Side-chain substitutions in an antibody Fv against a DUF2283 domain-containing protein

A site that mixes exposed loop backbone, nonpolar side chains and charged helical residues asks a binder to cover hydrophobic surface without stranding polar groups. Here an antibody Fv meets such a site on a DUF2283 domain-containing protein from a Chloroflexota bacterium. All structures and binding outcomes below are computed, not measured.

Target: MMLIEYDPEADALYIRLTKDESGHGEVSHTRELDEQRRVDIGEADEVIGVEILWASQGFTLAGLPQRREIGEALNSLGTFASVS

Starting Fv: VH: EVQLQESGAELMKPGASVKISCKATGYIFPGDDIEWIKQRPGHSLEWIGEIESEEKKIYYNEKVKGKVTFTADASSNTAYMQLSSLTSEDSAVYYCARESPFSVYWGQGTTLTVSS VL: DIELTQSPATLSVTPGDSVSLSCRASQSVLNFLHWYQQKSHESPRLLIKYAKTLASGIPSRFSGSGSGTDFTLSINSVETEDFGVYFCQQMLVSPYTFGGGTKLDIK

Predicted starting complex, target first:
């Protein structure tokens, strides 16, 4: 199950893309996809997670790995805040 | 520039099968998903499913399961949709589409006519 | 499946009028809503992605608003090239359903 955390003070959403402890390696580096989206990359070049800034203002999942799974996870949470 | 080029129009008889192609240019095919959409004349668009090329996963709308098969050939940068056991209900324009962070790109459409 | 209901079904306007087209989702789709324009015998063209973001090459007279379940496409000062059918599509969960469309006719 995909882990999603929302920080309402920062208006930031973190989407963890690794499923278990064996894929829970340390973040090796972070890459900016754009001004709103950052991807944490592990040492094996695996995507650990995605950070979405200003999440309540709207964001795109385009180009993210596991986009379908992310959409279903967000749908299961309902709202993490009123999306405006 | 990204382009999706679909195969040409098809006139088919009931019970036949047809394979529609969607060739991508302007990017490496395994990097993005290809969506397939059906539109009957005068009707709205219907999502058929998608093939996730990087993860090699295929998803169908449950309403078309058993009717449609997706495949892809990375060496030719081409996705395919096969429709089987054709009926007049399959007469439609079929589009492929690709979502990128910047846009959604559509093929020109393939018109399929199934008539006796 | 998430149902998208577009209204009105048909809208007749004179060039220069400003209009708003509605798309209502049966459950929240957050901001994962695209708007398309389709002219006769053409592929759909993306106008607005993710509820509010204008697609590349689209005139600024088009704008999108809304989130959750209620979405609006606005066209400020309609031009003759704008008539056609407008569709919304949700991209949150599969099947990624489309609305029934709004036909924009010139009066």
């Amino acid at each position: 199950m995909m882990l999603i955390e929302y920080d309402p003070e920062a208006d930031a959403l973190y989407i963890r893309l690794t499923k278990d402890e064996s894929g829970h390696g340390e973040v090796s580096h972070t890459r900016e996809l754009d001004e709103q989206r950052r991807v944490d990359i592990g040492e094996a070049d695996e995507v650990i997670g995605v950070e979405i800034l200003w999440a309540s203002q709207g964001f795109t999942l385009a180009g993210l790995p596991q986009r379908r799974e992310i959409g279903e996870a967000l749908n299961s949470l309902g709202t993490f805040a009123s999306v405006s | 520039e990204v382009q999706l080029q679909e195969s040409g129009a098809e006139l088919m008889k009931p019970g036949a099968s047809v394979k529609i192609s969607c060739k991508a240019t302007g990017y490496i095919f395994p990097g993005d998903d290809i969506e397939w959409i059906k539109q009957r004349p005068g009707h709205s668009l219907e999502w058929i499913g998608e093939i996730e090329s990087e993860e090699k996963k295929i998803y169908y709308n449950e309403k078309v399961k058993g009717k449609v098969t997706f495949t892809a050939d990375a060496s030719s940068n081409t996705a395919y949709m096969q429709l089987s056991s054709l009926t007049s209900e399959d007469s439609a324009v079929y589009y492929c589409a690709r979502e990128s962070p910047f846009s959604v790109y559509w093929g020109q459409g393939t018109t399929l006519t199934v008539s006796s | 499946d998430i149902e998208l209901t577009q209204s009105p079904a048909t809208l007749s306007v004179t060039p220069g009028d400003s209009v708003s087209l509605s798309c209502r989702a049966s459950q929240s789709v957050l901001n994962f809503l695209h708007w398309y324009q389709q002219k006769s015998h053409e592929s759909p063209r993306l106008l607005i992605k993710y509820a509010k973001t204008l697609a590349s090459g689209i005139p600024s007279r088009f704008s999108g608003s809304g989130s959750g379940t209620d979405f609006t496409l606005s066209i400020n000062s309609v031009e003759t090239e704008d008539f056609g059918v407008y569709f919304c599509q949700q991209m949150l969960v599969s099947p990624y359903t489309f609305g029934g469309g709004t036909k924009l006719d010139i009066k």

Numbering runs sequentially along each chain. In the starting design, which is the first lead, the light chain covers target Phe59, Leu61 and Leu74, while the heavy chain approaches target Ala62, Arg68 and Glu69.

Applied to the current lead, heavy-chain K57L/light-chain F32L is predicted to be binding-neutral and is not kept. Heavy-chain position 57 loses its salt bridge to target Glu69, and the smaller light-chain Leu32 retains target Leu61 but not Phe59 or Leu74. Heavy-chain Glu52 and Glu55 also cease to crowd target Glu69, so reduced repulsion may offset these losses.

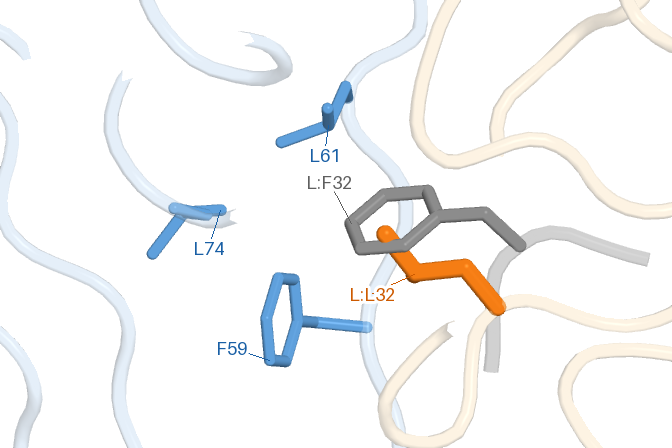
Light-chain F32L beside target Phe59, Leu61 and Leu74, with the old side chain gray, the new one orange and target residues blue. Each close-up shows one of several predicted models, with close polar atoms joined by dashes; the discussion ignores those that don't recur across predictions.

Once heavy-chain E52Q/F102Y is introduced, the Fv becomes a much tighter predicted binder and the new lead. Heavy-chain Glu52 sits near the like charge of target Glu69, whereas neutral Gln52 grazes target Arg67 and Arg68. Heavy-chain Glu55 also leaves target Glu69 and rests on Pro65, while heavy-chain Glu54 pairs with target Arg31 and heavy-chain Glu50 releases target Arg68. Relief of repulsion is a plausible cause, since heavy-chain position 102 makes no stable contact with either ring, but neither substitution is tested alone.

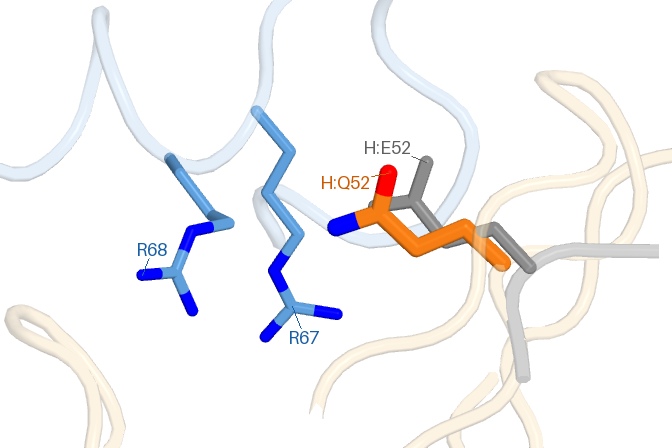
Heavy-chain E52Q near target Arg67 and Arg68, with the old binder superposed on the new pose.

Under the light-chain L92R/Y96D variant, predicted interaction with the target is strongly disfavoured, and the lead stands. In the lead, light-chain Leu92 lies against target Gly71, Leu74 and Asn75, and light-chain Tyr96 both packs against and hydrogen-bonds to target Arg67. The variant cannot be placed reliably, perhaps because two charges replace close-fitting uncharged side chains.

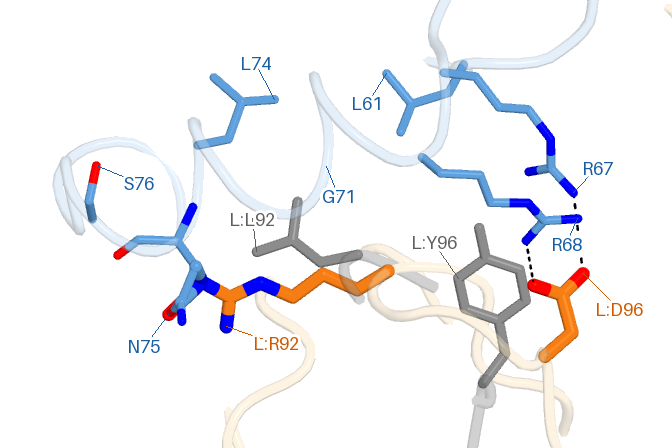
Light-chain L92R/Y96D with target Arg67, Gly71, Leu74, Asn75 and neighbouring residues.

Applied to the current lead, heavy-chain E99Q/light-chain Q27K disfavours modelled binding and is dropped. Heavy-chain Glu99, in CDR-H3, hydrogen-bonds to target Thr60, packs against Ala62 and forms a salt bridge with Arg67. The similarly sized glutamine only brushes target Thr60 and Ala62, suggesting that the charge matters. Light-chain position 27 is marginal to target Asn75 either way.

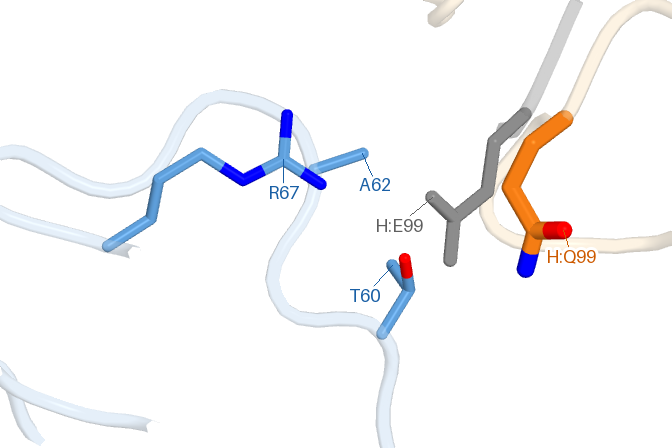
Heavy-chain E99Q with target Thr60, Ala62 and Arg67.

Once heavy-chain D33L/light-chain Q27Y is introduced, the Fv is expected to be a far weaker binder, so the lead is unchanged. Leucine preserves the packing of heavy-chain Asp33 against target Ala62 but cannot replace its salt bridge to Arg67, probably the main cost. Light-chain Tyr27 gives up only a faint contact with target Asn75.

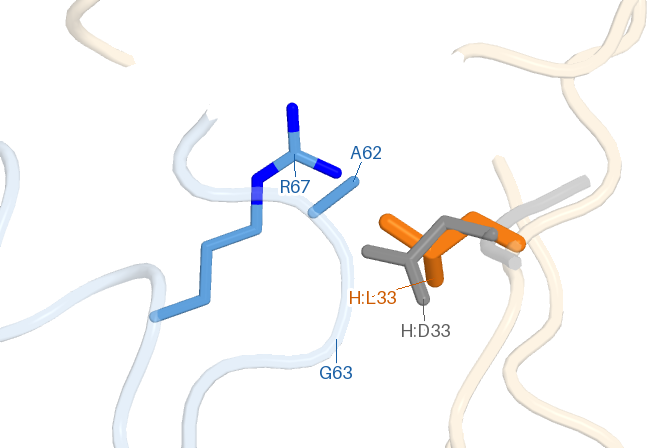
Heavy-chain D33L with target Ala62, Gly63 and Arg67.

Under the light-chain Y50F/T53E variant, predicted interaction is favoured, and both substitutions enter the lead. Light-chain Phe50 keeps the tyrosine's packing across target Gly58, Phe59 and Thr60 but lacks its hydrogen bond to the Thr60 backbone, so the hydroxyl appears dispensable. Light-chain position 53 only skims target Gln57 before and after. These contacts do not explain the gain.

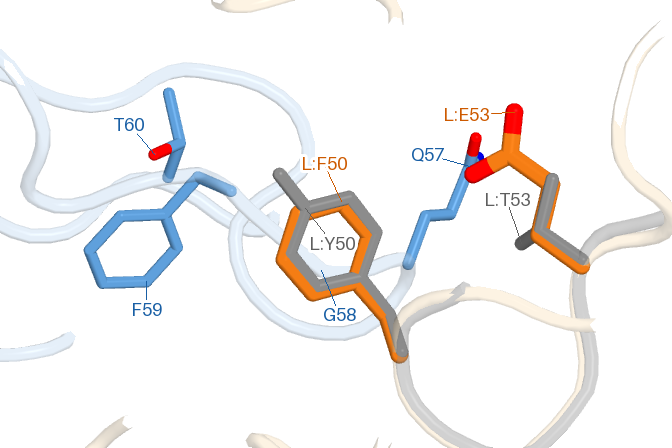
Light-chain Y50F/T53E beside target Gln57, Gly58, Phe59 and Thr60.

Applied to the current lead, heavy-chain E99G/light-chain F50W is predicted to disfavour binding severely and is discarded. No dependable pose emerges. Glycine removes the heavy-chain carboxylate that engages target Thr60 and Arg67, while the larger light-chain indole may crowd the target loop around Phe59; the two effects cannot be separated.

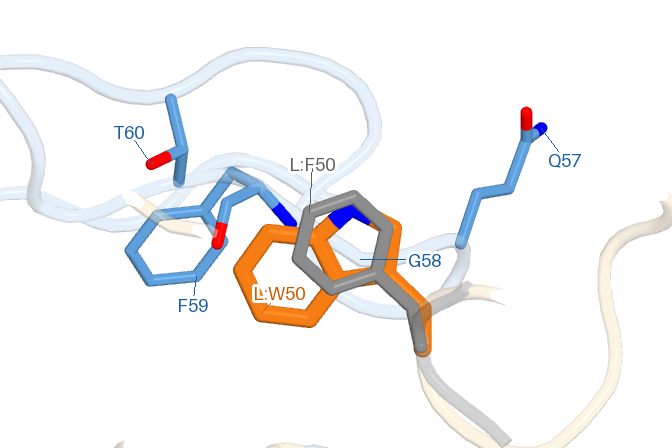
Light-chain F50W superposed on the earlier pose, beside target Gln57 through Thr60.

Once heavy-chain Y59M/light-chain F50R is introduced, the modelled Fv binds more weakly, and the lead is retained. Heavy-chain Met59 packs against target Arg68 as tyrosine does. Light-chain Arg50 still reaches target Gly58 and Phe59 but loses Thr60, and light-chain Asn31 loses its hydrogen bond to the target Ser56 backbone. A flexible cation may cover this loop less well than a phenyl ring.

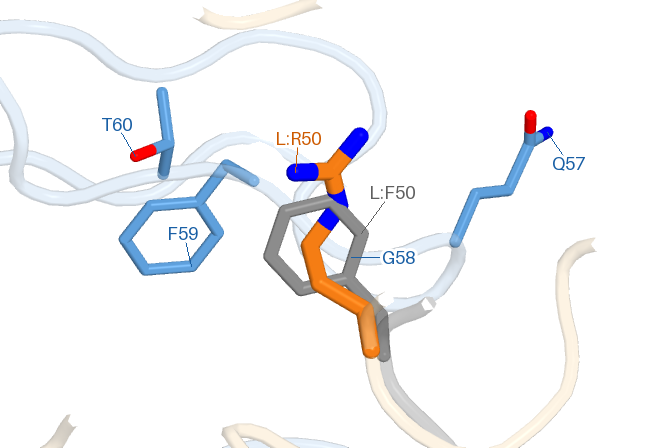
Light-chain F50R beside target Gln57 through Thr60.

Under the heavy-chain S53P/light-chain F32Q variant, computed interaction is favoured, and this candidate becomes the lead. Light-chain Gln32 gives up the ring's contacts with target Leu61 and Leu74 but stays against Phe59 and hydrogen-bonds to its backbone. Light-chain Asn31 gains a bond to the target Ala55 backbone, light-chain Ser28 meets target Gly78, and heavy-chain Glu55 meets target Leu64. Heavy-chain position 53 has no lasting contact with either residue, although proline could stiffen CDR-H2 and share in the gain.

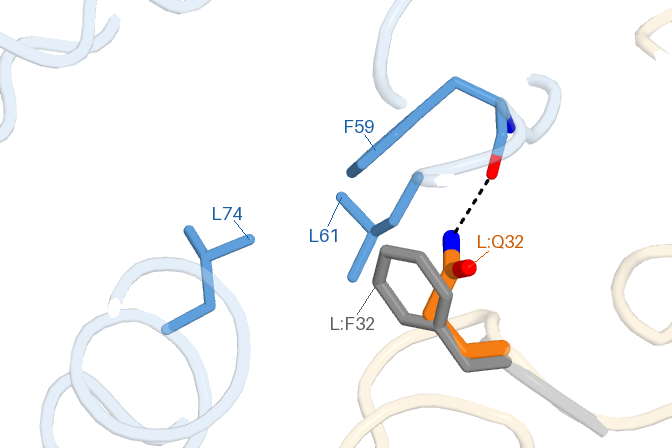
Light-chain F32Q with target Phe59, Leu61 and Leu74.

Applied to the current lead, heavy-chain E54T/I58V is binding-neutral in the prediction and is not adopted. Heavy-chain Glu54 by now has no stable partner, threonine merely grazes target Gly63, and heavy-chain position 58 stays clear. Heavy-chain Glu55 loses target Leu64 at no evident cost.

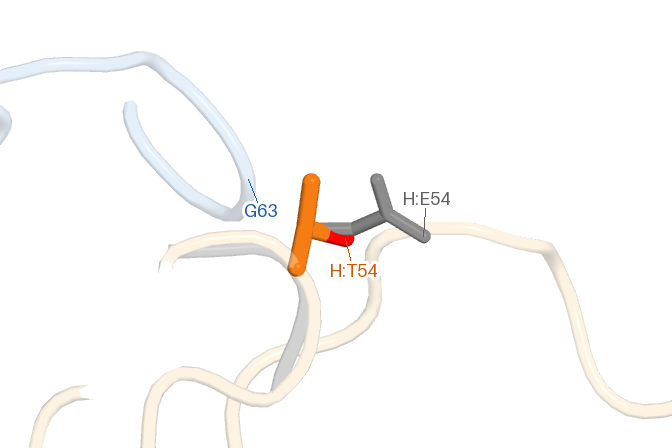
Heavy-chain E54T near target Gly63.

Once heavy-chain G31S/light-chain F50L is introduced, the Fv becomes a weaker predicted binder and is set aside. The backbone hydrogen bond between heavy-chain Gly31 and target Gly63 disappears, and light-chain Leu50 holds target Thr60 but not Gly58 or Phe59. The pose shifts, bringing heavy-chain Lys57 and Tyr59 to target Glu69 while detaching heavy-chain Asp33 from target Ala62, Gly63 and Arg67. Either substitution could drive this apparently poor exchange.

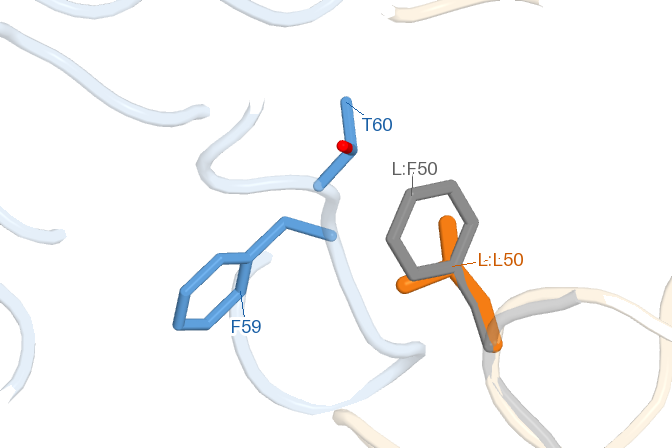
Light-chain F50L with target Phe59 and Thr60, the old binder superposed on the new pose.

Under the heavy-chain I58V/light-chain E53T variant, predicted interaction is essentially unaffected, and the lead stays. Heavy-chain Val58 remains out of contact, and the restored light-chain Thr53 skims target Gln57 just as glutamate does. This hints that the earlier Y50F/T53E gain owes more to light-chain Phe50, although the background now differs.

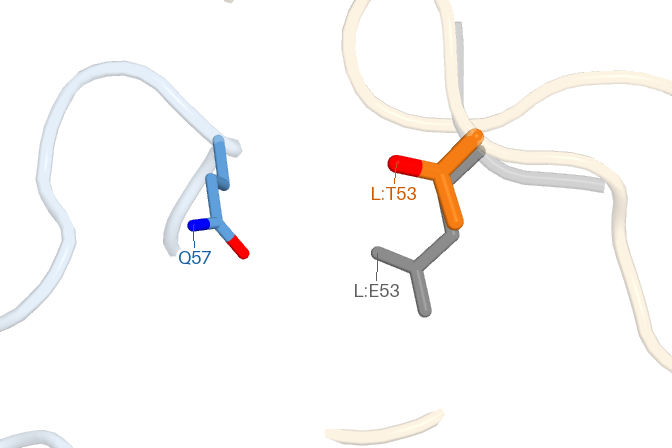
Light-chain E53T near target Gln57.

Applied to the current lead, heavy-chain K57S/I58V is expected to be binding-neutral and is not carried forward. Neither original residue holds the target steadily. Heavy-chain Ser57 hydrogen-bonds to target Arg68, which heavy-chain Val58 brushes, and heavy-chain Gln52 bonds to the target Leu64 backbone. These bonds may do little more than replace bonds to water.

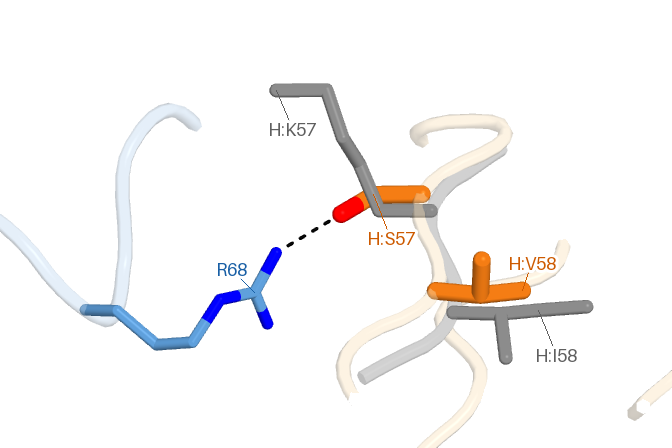
Heavy-chain K57S/I58V beside target Arg68.

Once heavy-chain E54T/K57S is introduced, the modelled Fv is neither a tighter nor a weaker binder, leaving the lead in place. Neither position makes a persistent contact before or after. The bond from heavy-chain Gln52 to target Leu64 recurs, but that from heavy-chain Ser57 to target Arg68 does not, suggesting it is marginal.

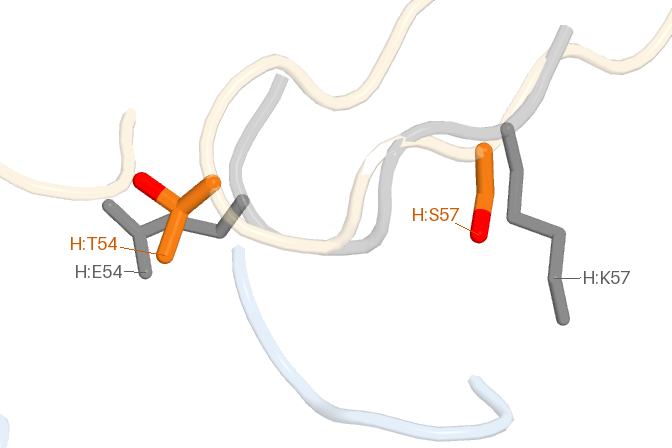
Heavy-chain E54T/K57S, with no target residue close enough to be drawn.

Under the heavy-chain D33G/light-chain Q32N variant, predicted interaction is heavily disfavoured, and the candidate is dropped. Glycine forfeits the hold of heavy-chain Asp33 on target Ala62, Gly63 and Arg67. The pose moves, and heavy-chain Glu35 and Glu50 also lose their salt bridges to target Arg67. Light-chain Asn32 adds hydrogen bonds to target Thr60 and the Leu61 backbone, yet these do not compensate. As with D33L, the missing carboxylate is the likely cause.

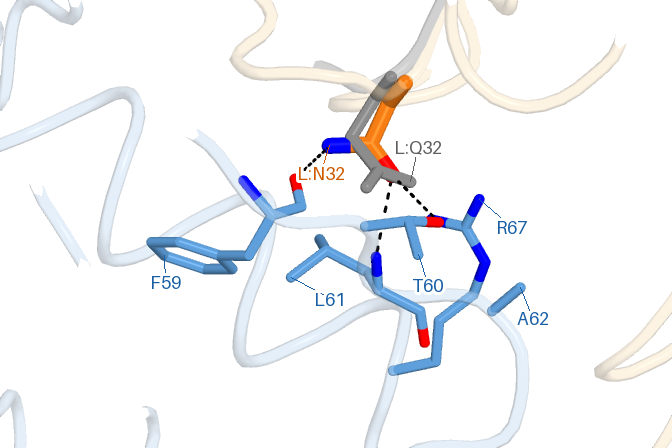
Light-chain Q32N with target Phe59, Thr60, Leu61, Ala62 and Arg67, the old binder superposed on the new pose.

Applied to the current lead, light-chain M91F/L92R sharply disfavours computed binding and is not kept. Light-chain Met91 lies just within reach of target Leu61 and Arg67, and light-chain Leu92 rests on the target helix at Gly71, Leu74 and Asn75. The variant yields no credible pose. Both candidates containing L92R behave this way, which implicates arginine without excusing its partner substitutions.

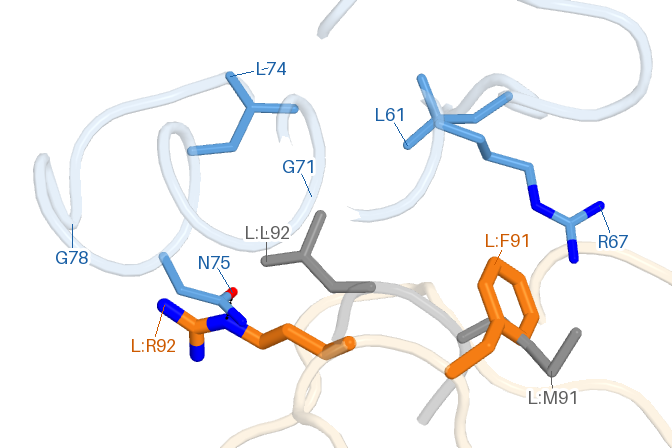
Light-chain M91F/L92R with target Leu61, Arg67, Gly71, Leu74, Asn75 and Gly78.

The best design overall carries heavy-chain E52Q/S53P/F102Y and light-chain F32Q/Y50F/T53E. It has a confidently modelled interface and is predicted to bind far better than the starting Fv.

Final Fv: VH: EVQLQESGAELMKPGASVKISCKATGYIFPGDDIEWIKQRPGHSLEWIGEIQPEEKKIYYNEKVKGKVTFTADASSNTAYMQLSSLTSEDSAVYYCARESPYSVYWGQGTTLTVSS VL: DIELTQSPATLSVTPGDSVSLSCRASQSVLNQLHWYQQKSHESPRLLIKFAKELASGIPSRFSGSGSGTDFTLSINSVETEDFGVYFCQQMLVSPYTFGGGTKLDIK

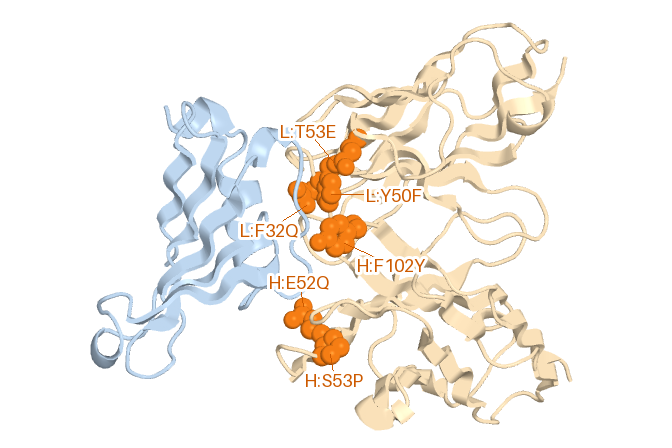
The final complex, with the target pale blue, the binder pale orange and side chains that differ from the start as orange spheres.

The predictions favour an acidic pocket for target Arg67, built from heavy-chain Asp33, Glu35, Glu50 and Glu99 and flanked by light-chain Tyr96, with a neutral heavy-chain residue 52 to avoid repelling target Glu69. Along the target loop, they favour a phenyl ring at light-chain position 50, backbone-binding amides at light-chain positions 31 and 32, and glycine at heavy-chain position 31. The nonpolar surface around target Leu74 appears suited to light-chain Leu30 and Leu92. Heavy-chain positions 54, 57 and 58 and light-chain position 53 tolerate the changes tried. With the caveat that every substitution is tested in a pair, the predictions argue against removing the carboxylates at heavy-chain positions 33 and 99, placing arginine at light-chain position 92, or exchanging light-chain Phe50 for a bulkier, charged or aliphatic side chain.